Q: The target is the addiction module toxin RelE from Nitrososphaerota: MAKRKFRVFASPDVIDVLKTLSNRDPIKLRVDQVIDEMKQDKNLGDYVKKKPWPDKYVKTHEVTNLYRREIGGNHRLIYTIRGRKEDKVYQLLDLLKHKEYDRLFGYTTT

The starting binder is a nanobody: EVQLVESGGGLVQPGRSLTLSCAASGFLFKNYLSGWYRQAPGKQRELVAAIIGGAISYADSVKGRFTISRDNAKNSIYLQMNSLRPEDTALYYCAAEDVDSPPPYEYWGQGTQVTVSS

In silico complex, binder last:
Amino acid sequence: MAKRKFRVFASPDVIDVLKTLSNRDPIKLRVDQVIDEMKQDKNLGDYVKKKPWPDKYVKTHEVTNLYRREIGGNHRLIYTIRGRKEDKVYQLLDLLKHKEYDRLFGYTTT
Amino acid sequence: EVQLVESGGGLVQPGRSLTLSCAASGFLFKNYLSGWYRQAPGKQRELVAAIIGGAISYADSVKGRFTISRDNAKNSIYLQMNSLRPEDTALYYCAAEDVDSPPPYEYWGQGTQVTVSS
Repeated sequence: MAKRKFRVFASPDVIDVLKTLSNRDPIKLRVDQVIDEMKQDKNLGDYVKKKPWPDKYVKTHEVTNLYRREIGGNHRLIYTIRGRKEDKVYQLLDLLKHKEYDRLFGYTTT
Repeated sequence: EVQLVESGGGLVQPGRSLTLSCAASGFLFKNYLSGWYRQAPGKQRELVAAIIGGAISYADSVKGRFTISRDNAKNSIYLQMNSLRPEDTALYYCAAEDVDSPPPYEYWGQGTQVTVSS
């Protein structure tokens, strides 16, 4: 039985942010590195414990889990994982600046 | 009862564009990992582009040239192919996979031929 590779998909919101960055931008390079980690099933982000999760993820994306990964000092990569233990699909949902992340997740202090 | 019907293939010159369409009946694309695969003569079938939810993945060879999209109201997916090259010549298949459930639900269309030639 052939084993599938772990797969990574990106939303337009993530793609659009990356398009605004030069090919040498450290954020773009770091996101590429994180994608490579995910393709090897290295989930090094943090599970988002604080509930409720933003409506866009729960209602629009219908996520059952939510993770965040710090990208440099100023960005957060938001993603979810679907599929089976040996055939996972990582869905990149947002790439947010620190202030956007805090506002969206309802944090009161920064 | 399940059908995937591709259309939009043809013979075009290098550098031109084509749009492939795939309409589904018997299931909803929005609930599946769905996309386009291609097979050139003497080669293995390869992923071109796929979409799950609102997230997308492209083969490296087509990034920046091809765009996948999904129209939930028409229960269809599309592949916009720009800057076509002779290497893009292949039979293009529409396919859908239920990644959250145990197999066997993987559906394939009959394919539509794209030929890029001078």

Where do they meet?

A: Mostly along the target's strands. The binder's Leu33 in CDR1 and Ala50, Ile52, Ala55 and Ser57 in CDR2 surround target Phe9, while CDR3 meets target Arg7, Arg82 and Arg84. Numbering is sequential along each chain, not by an antibody scheme. Every structure and binding outcome here is a computed prediction, not a measurement.

Q: What do the binder substitutions Ala55→Asp and Glu97→Asp do?

A: The candidate ranks far lower than the start and has no reliable pose. Asp55 may put charge against target Phe9, and the shorter Asp97 may miss the salt bridge to target Arg7.

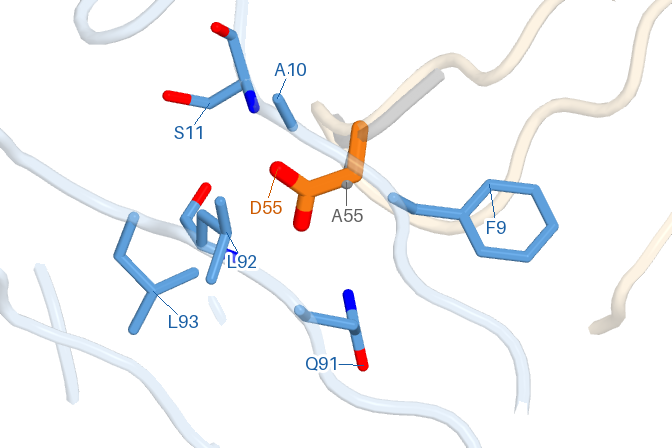
Ala55→Asp is overlaid on the earlier pose near target Phe9 and Ala10, with the old side chain gray, the new orange and target residues blue. Only one of the repeated predictions is pictured each time, with dashes for its possible hydrogen bonds; some don't hold up in repeat predictions, and the text doesn't count them.

Q: What about Ile52→Val with Gly53→Ala?

A: This ranks far lower too, with an uncertain placement. Ile52 lies against target Phe9, Arg82, Val89 and Gln91, so trimming it may cost packing. Gly53 only grazes target Gln91, but its flexibility could matter.

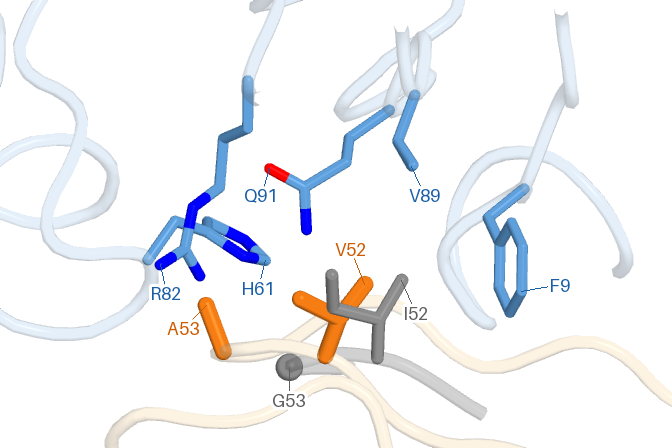
Ile52→Val and Gly53→Ala appear with target Phe9, Arg82, Val89 and Gln91.

Q: And Val99→Glu alone?

A: It is predicted to be very harmful. Val99's backbone hydrogen-bonds to target Arg84, and the variant finds no dependable pose. Despite the nearby arginines, glutamate may sit badly beside target Asp87 and Val89.

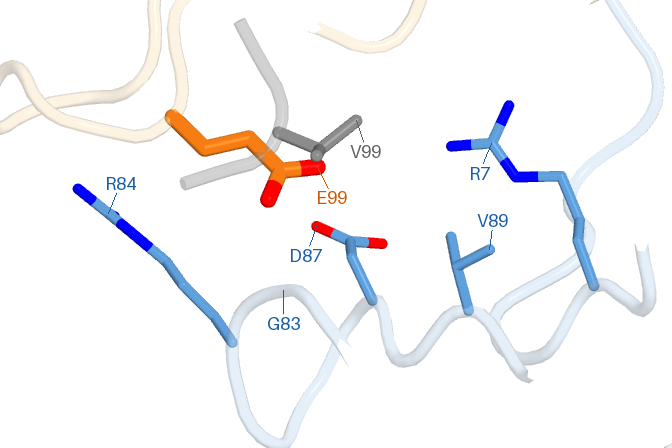
Val99→Glu is shown among target Arg7, Arg84, Asp87 and Val89.

Q: How does Ser57→Asn with Ser101→Ala fare?

A: It ranks higher and becomes the current lead. Asn57 rests on target Phe9 as serine did. Ala101 makes a backbone hydrogen bond to target Arg84, which Ser101 only brushed. Either substitution could be responsible.

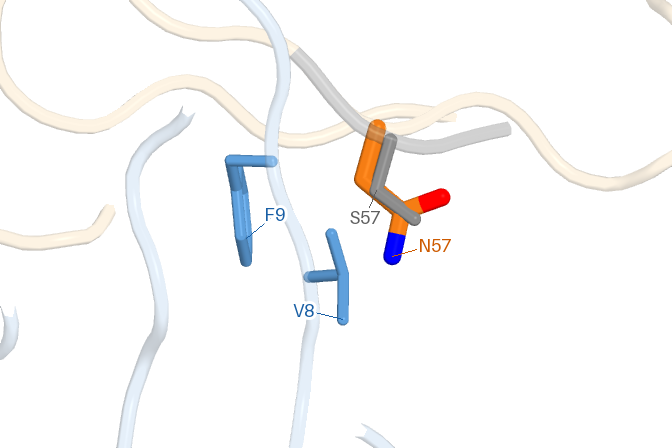
Ser57→Asn is drawn beside target Val8 and Phe9.

Q: What does Pro102→Lys do to that lead?

A: It is predicted to be harmless, ranking about level, and is not kept. Both residues only skim target Arg84, suggesting a peripheral position.

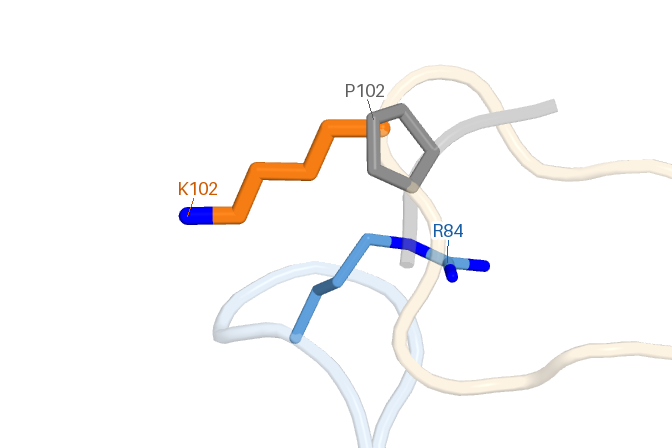
Pro102→Lys appears with target Arg84.

Q: And Leu33→Val with Glu97→Asp?

A: The pair ranks far lower, and no trustworthy pose emerges. Both side chains shorten, so they may fall short of their respective target partners, Phe9 and Arg7.

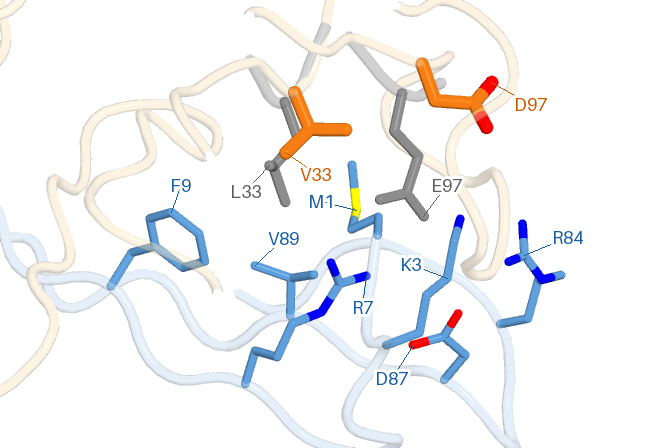
Leu33→Val and Glu97→Asp are overlaid on the earlier pose near target Arg7 and Phe9.

Q: What happens with Asn31→Asp and Ala55→Phe?

A: This candidate ranks higher, and both substitutions carry forward. Ala55 touched target Phe9, Ala10 and Gln91; Phe55 adds Ser11, His61, Leu92 and Leu93, plausibly filling a partly hydrophobic hollow. Binder position 31 loses a faint contact with target Arg82. Elsewhere, binder Asp98 gains a backbone hydrogen bond to target Arg84, while Ile52 lets go of target Val89 and Gln91. The ring is a possible explanation, but its effect is not isolated.

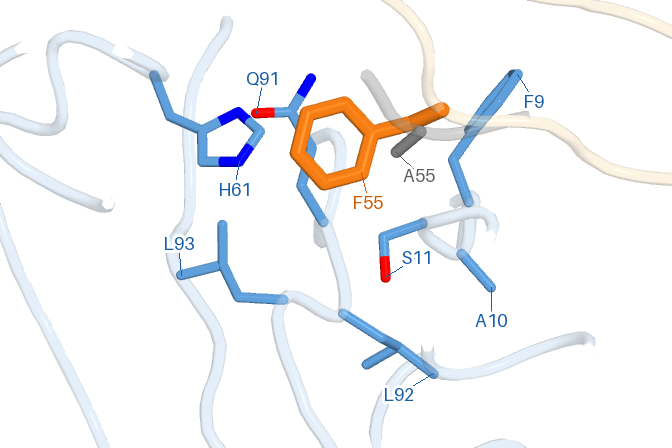
Ala55→Phe is shown with target Phe9, His61, Gln91, Leu92 and Leu93.

Q: How about Asn57→Tyr with Asp100→Thr?

A: Together they are predicted to be very harmful, leaving the pose unresolved. In the current lead, Asn57 hydrogen-bonds to the backbone of target Val8, and Asp100 forms a salt bridge with target Arg82. Threonine lacks that charge, and tyrosine may be too bulky.

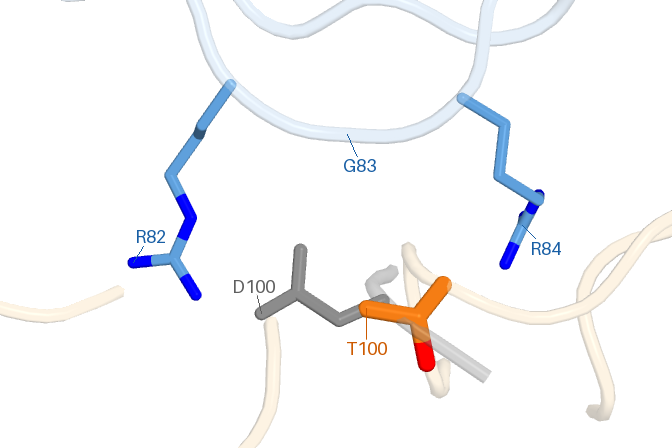
Asp100→Thr is overlaid on the earlier pose beside target Arg82, Gly83 and Arg84.

Q: And Ile56→Met with Asn57→Glu?

A: That ranks lower. Met56 keeps the backbone pairing with target Ala10. Glu57 stays on target Phe9 but loses the bond to Val8, perhaps because a carboxylate cannot donate a hydrogen bond. Binder Val99 also slips off target Val89.

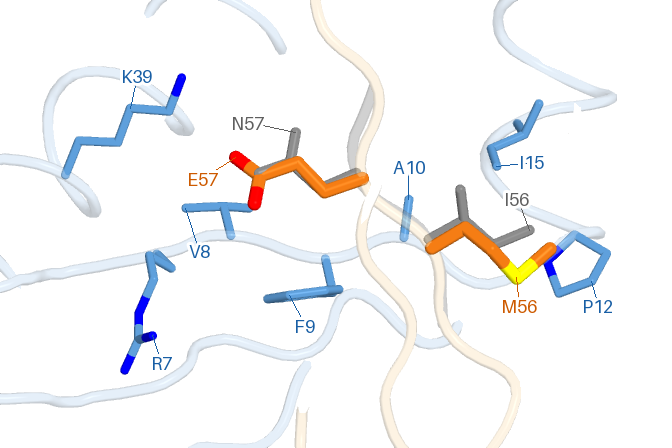
Ile56→Met and Asn57→Glu appear with target Val8, Phe9, Ala10 and Ile15.

Q: What comes of Leu33→Tyr and Glu97→Arg?

A: The candidate ranks far lower and cannot be placed reliably. Glu97 bridges target Arg7 and Arg84 in the current lead, so arginine probably turns attraction into repulsion. Tyr33 might also crowd target Phe9.

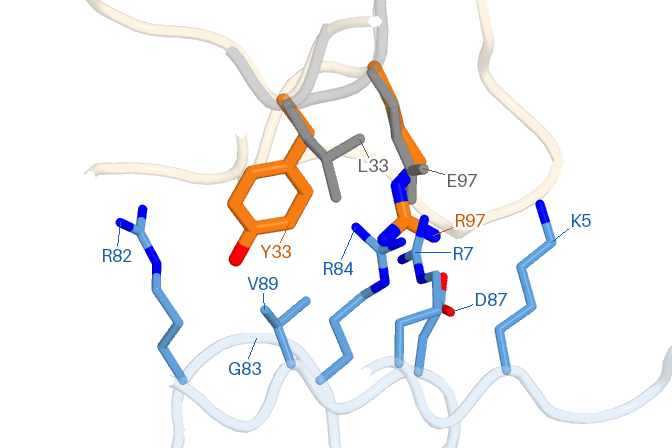
Leu33→Tyr and Glu97→Arg are overlaid on the earlier pose near target Arg7, Arg84 and Asp87.

Q: What about Phe55→Gly with Asn57→Asp?

A: This is predicted to be very harmful. Gly55 gives up the ring's broad packing and merely brushes target Phe9, Ala10 and Ser11. Asp57 keeps target Phe9 but loses the Val8 bond. Binder Ile52 regains target Val89 and Gln91, apparently without compensating.

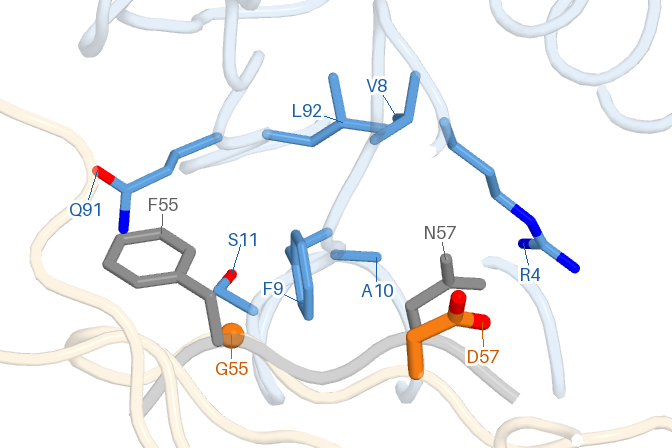
Phe55→Gly and Asn57→Asp are drawn with target Val8, Phe9, Ala10 and Ser11.

Q: And Val99→Tyr?

A: It ranks far lower. The backbone bond to target Arg84 survives, but packing against target Val89 goes. Binder Glu97 and Asp98 lose their links to target Arg84, and Ile52 leaves target Arg82, suggesting that the ring disturbs its neighbours.

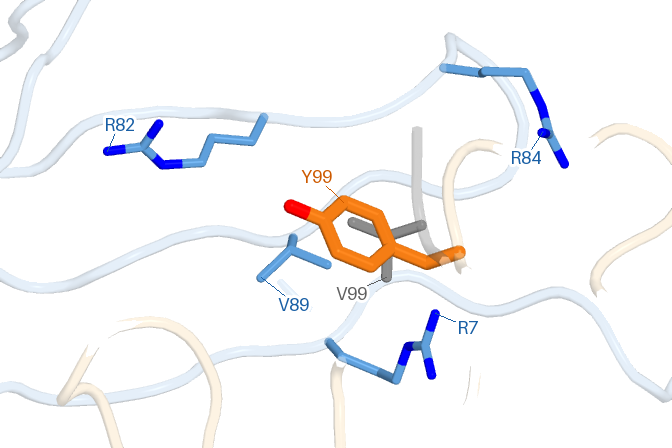
Val99→Tyr is shown among target Arg7, Arg82, Arg84 and Val89.

Q: What does Ile56→Leu do?

A: It is predicted to be helpful and joins the current lead. Leu56 retains the backbone pairing with target Ala10 and adds contact with target Ile15. Moving the side chain's branch outward may give a better hydrophobic fit.

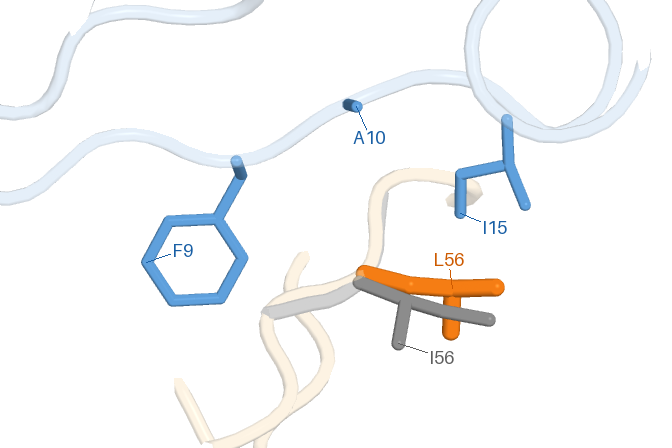
Ile56→Leu appears beside target Phe9, Ala10 and Ile15.

Q: How do Ala50→Met and Tyr105→Phe fare?

A: They rank far lower. Met50 still touches target Phe9, though it may crowd a space suited to alanine. Phe105, lacking the hydroxyl, no longer holds tyrosine's contact with target Arg84. The two effects cannot be separated.

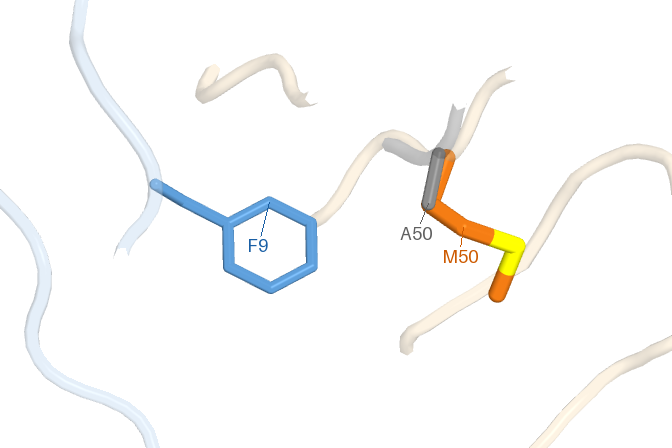
Ala50→Met is drawn with target Phe9.

Q: And Phe55→Pro with Tyr105→Asn?

A: This candidate ranks far lower, without a credible pose. It removes aromatic rings from both the target's Phe9 region and its Arg84, and proline may also distort the CDR2 backbone.

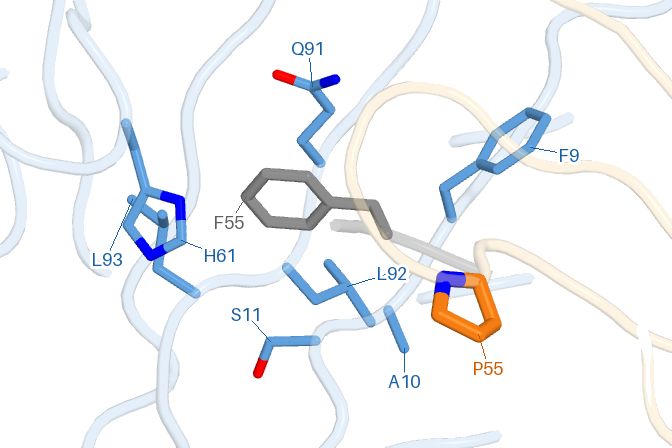
Phe55→Pro is overlaid on the earlier pose near target Phe9, His61 and Leu93.

Q: What about Phe55→Ala and Asn57→Ser, restoring two starting residues?

A: The reversal is predicted to be harmful. Ala55 reaches only target Phe9 and Ala10, and Ser57 lacks the bond to target Val8. Binder Ile52 recovers its contacts with target Val89 and Gln91, but the losses seem to weigh more.

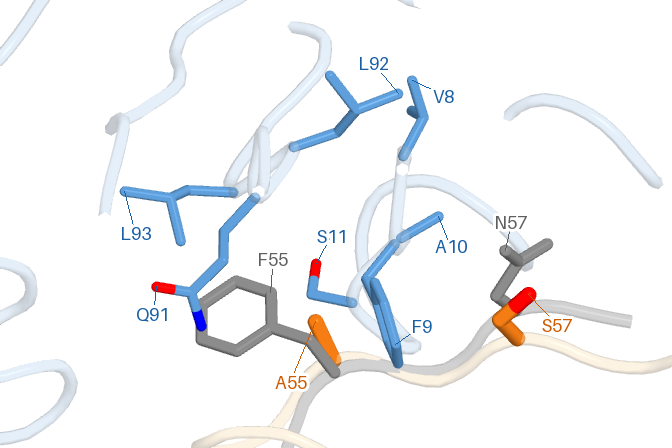
Phe55→Ala and Asn57→Ser appear with target Val8, Phe9, Ala10 and Gln91.

Q: And Leu56→Val with Asp98→Thr?

A: That ranks far lower, with the placement in doubt. Valine may be too short for target Ile15, and branched threonine may shift the backbone that bonds to target Arg84.

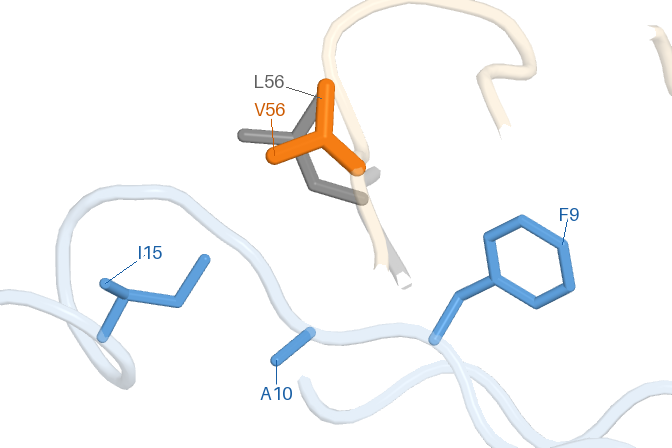
Leu56→Val is overlaid on the earlier pose beside target Phe9, Ala10 and Ile15.

Q: What happens with Gly54→Phe and Asp98→Gly?

A: The rank is about unchanged, and the current lead stays. Phe54 grazes target Ala10, Ser11 and Pro12 as glycine did, plus His61. Gly98 loses the backbone bond to target Arg84, and binder Glu97 loses its bridge there. Those links may be dispensable, or the ring may offset them; the contacts do not settle it.

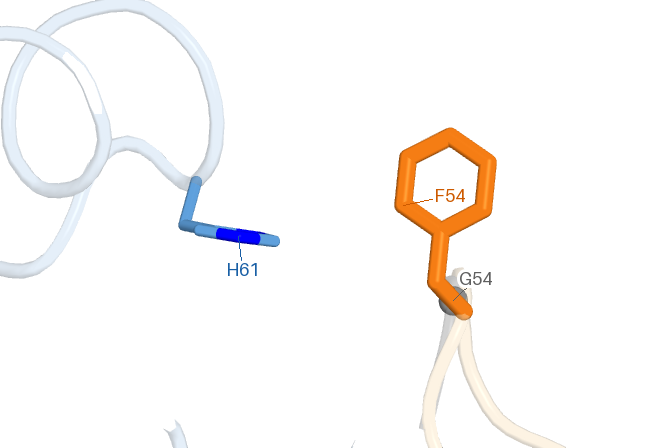
Gly54→Phe is shown with target His61.

Q: How about Leu56→Ile with Val99→Trp?

A: The pair is predicted to be very harmful. Ile56 keeps both target Ala10 and Ile15 here, so touching Ile15 is not unique to leucine. Trp99 keeps valine's contacts and adds target Asp87, while binder Glu106 gains a salt bridge to target Lys5. Yet, as with Tyr99, binder Ile52 loses target Arg82, and Glu97 and Asp98 lose target Arg84. Bulk at 99 again looks disruptive, though undoing Leu56 may contribute.

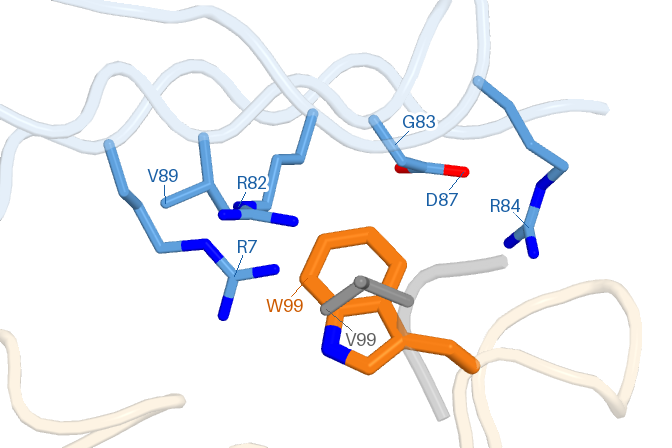
Val99→Trp is drawn among target Arg82, Arg84, Asp87 and Val89.

Q: Which design ranks highest overall?

A: The one carrying Asn31→Asp, Ala55→Phe, Ile56→Leu, Ser57→Asn and Ser101→Ala. It ranks far higher than the start, and its interface is predicted with confidence.

Its sequence is: EVQLVESGGGLVQPGRSLTLSCAASGFLFKDYLSGWYRQAPGKQRELVAAIIGGFLNYADSVKGRFTISRDNAKNSIYLQMNSLRPEDTALYYCAAEDVDAPPPYEYWGQGTQVTVSS

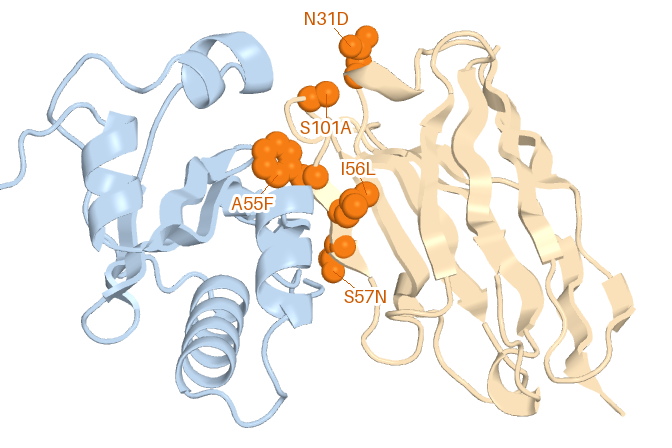
The final complex shows the target in pale blue and the binder in pale orange, with side chains that differ from the start as orange spheres.

Q: So what does this target want from a binder?

A: The predictions favor nonpolar packing around target Phe9, supplied by binder Leu33, a small Ala50, Ile52 and an aromatic Phe55 that extends toward target His61 and Leu93. Alongside, they favor leucine at 56, pairing with target Ala10 and reaching Ile15, and a neutral amide at 57 for the backbone of target Val8. In CDR3, they favor acidic Glu97 and Asp100 facing the target's arginines, a compact hydrophobic valine at 99, and Ala101 and Tyr105 beside target Arg84.

The clearest things to avoid are glutamate or a large ring at binder position 99. The predictions also disfavor candidates that strip the ring from 55, put an acid at 57, shorten the side chains around target Phe9, or shorten, neutralize or reverse the acids at 97 and 100, although that evidence comes from paired substitutions. Binder position 102 appears more tolerant, as do 54 and 98 in one pairing.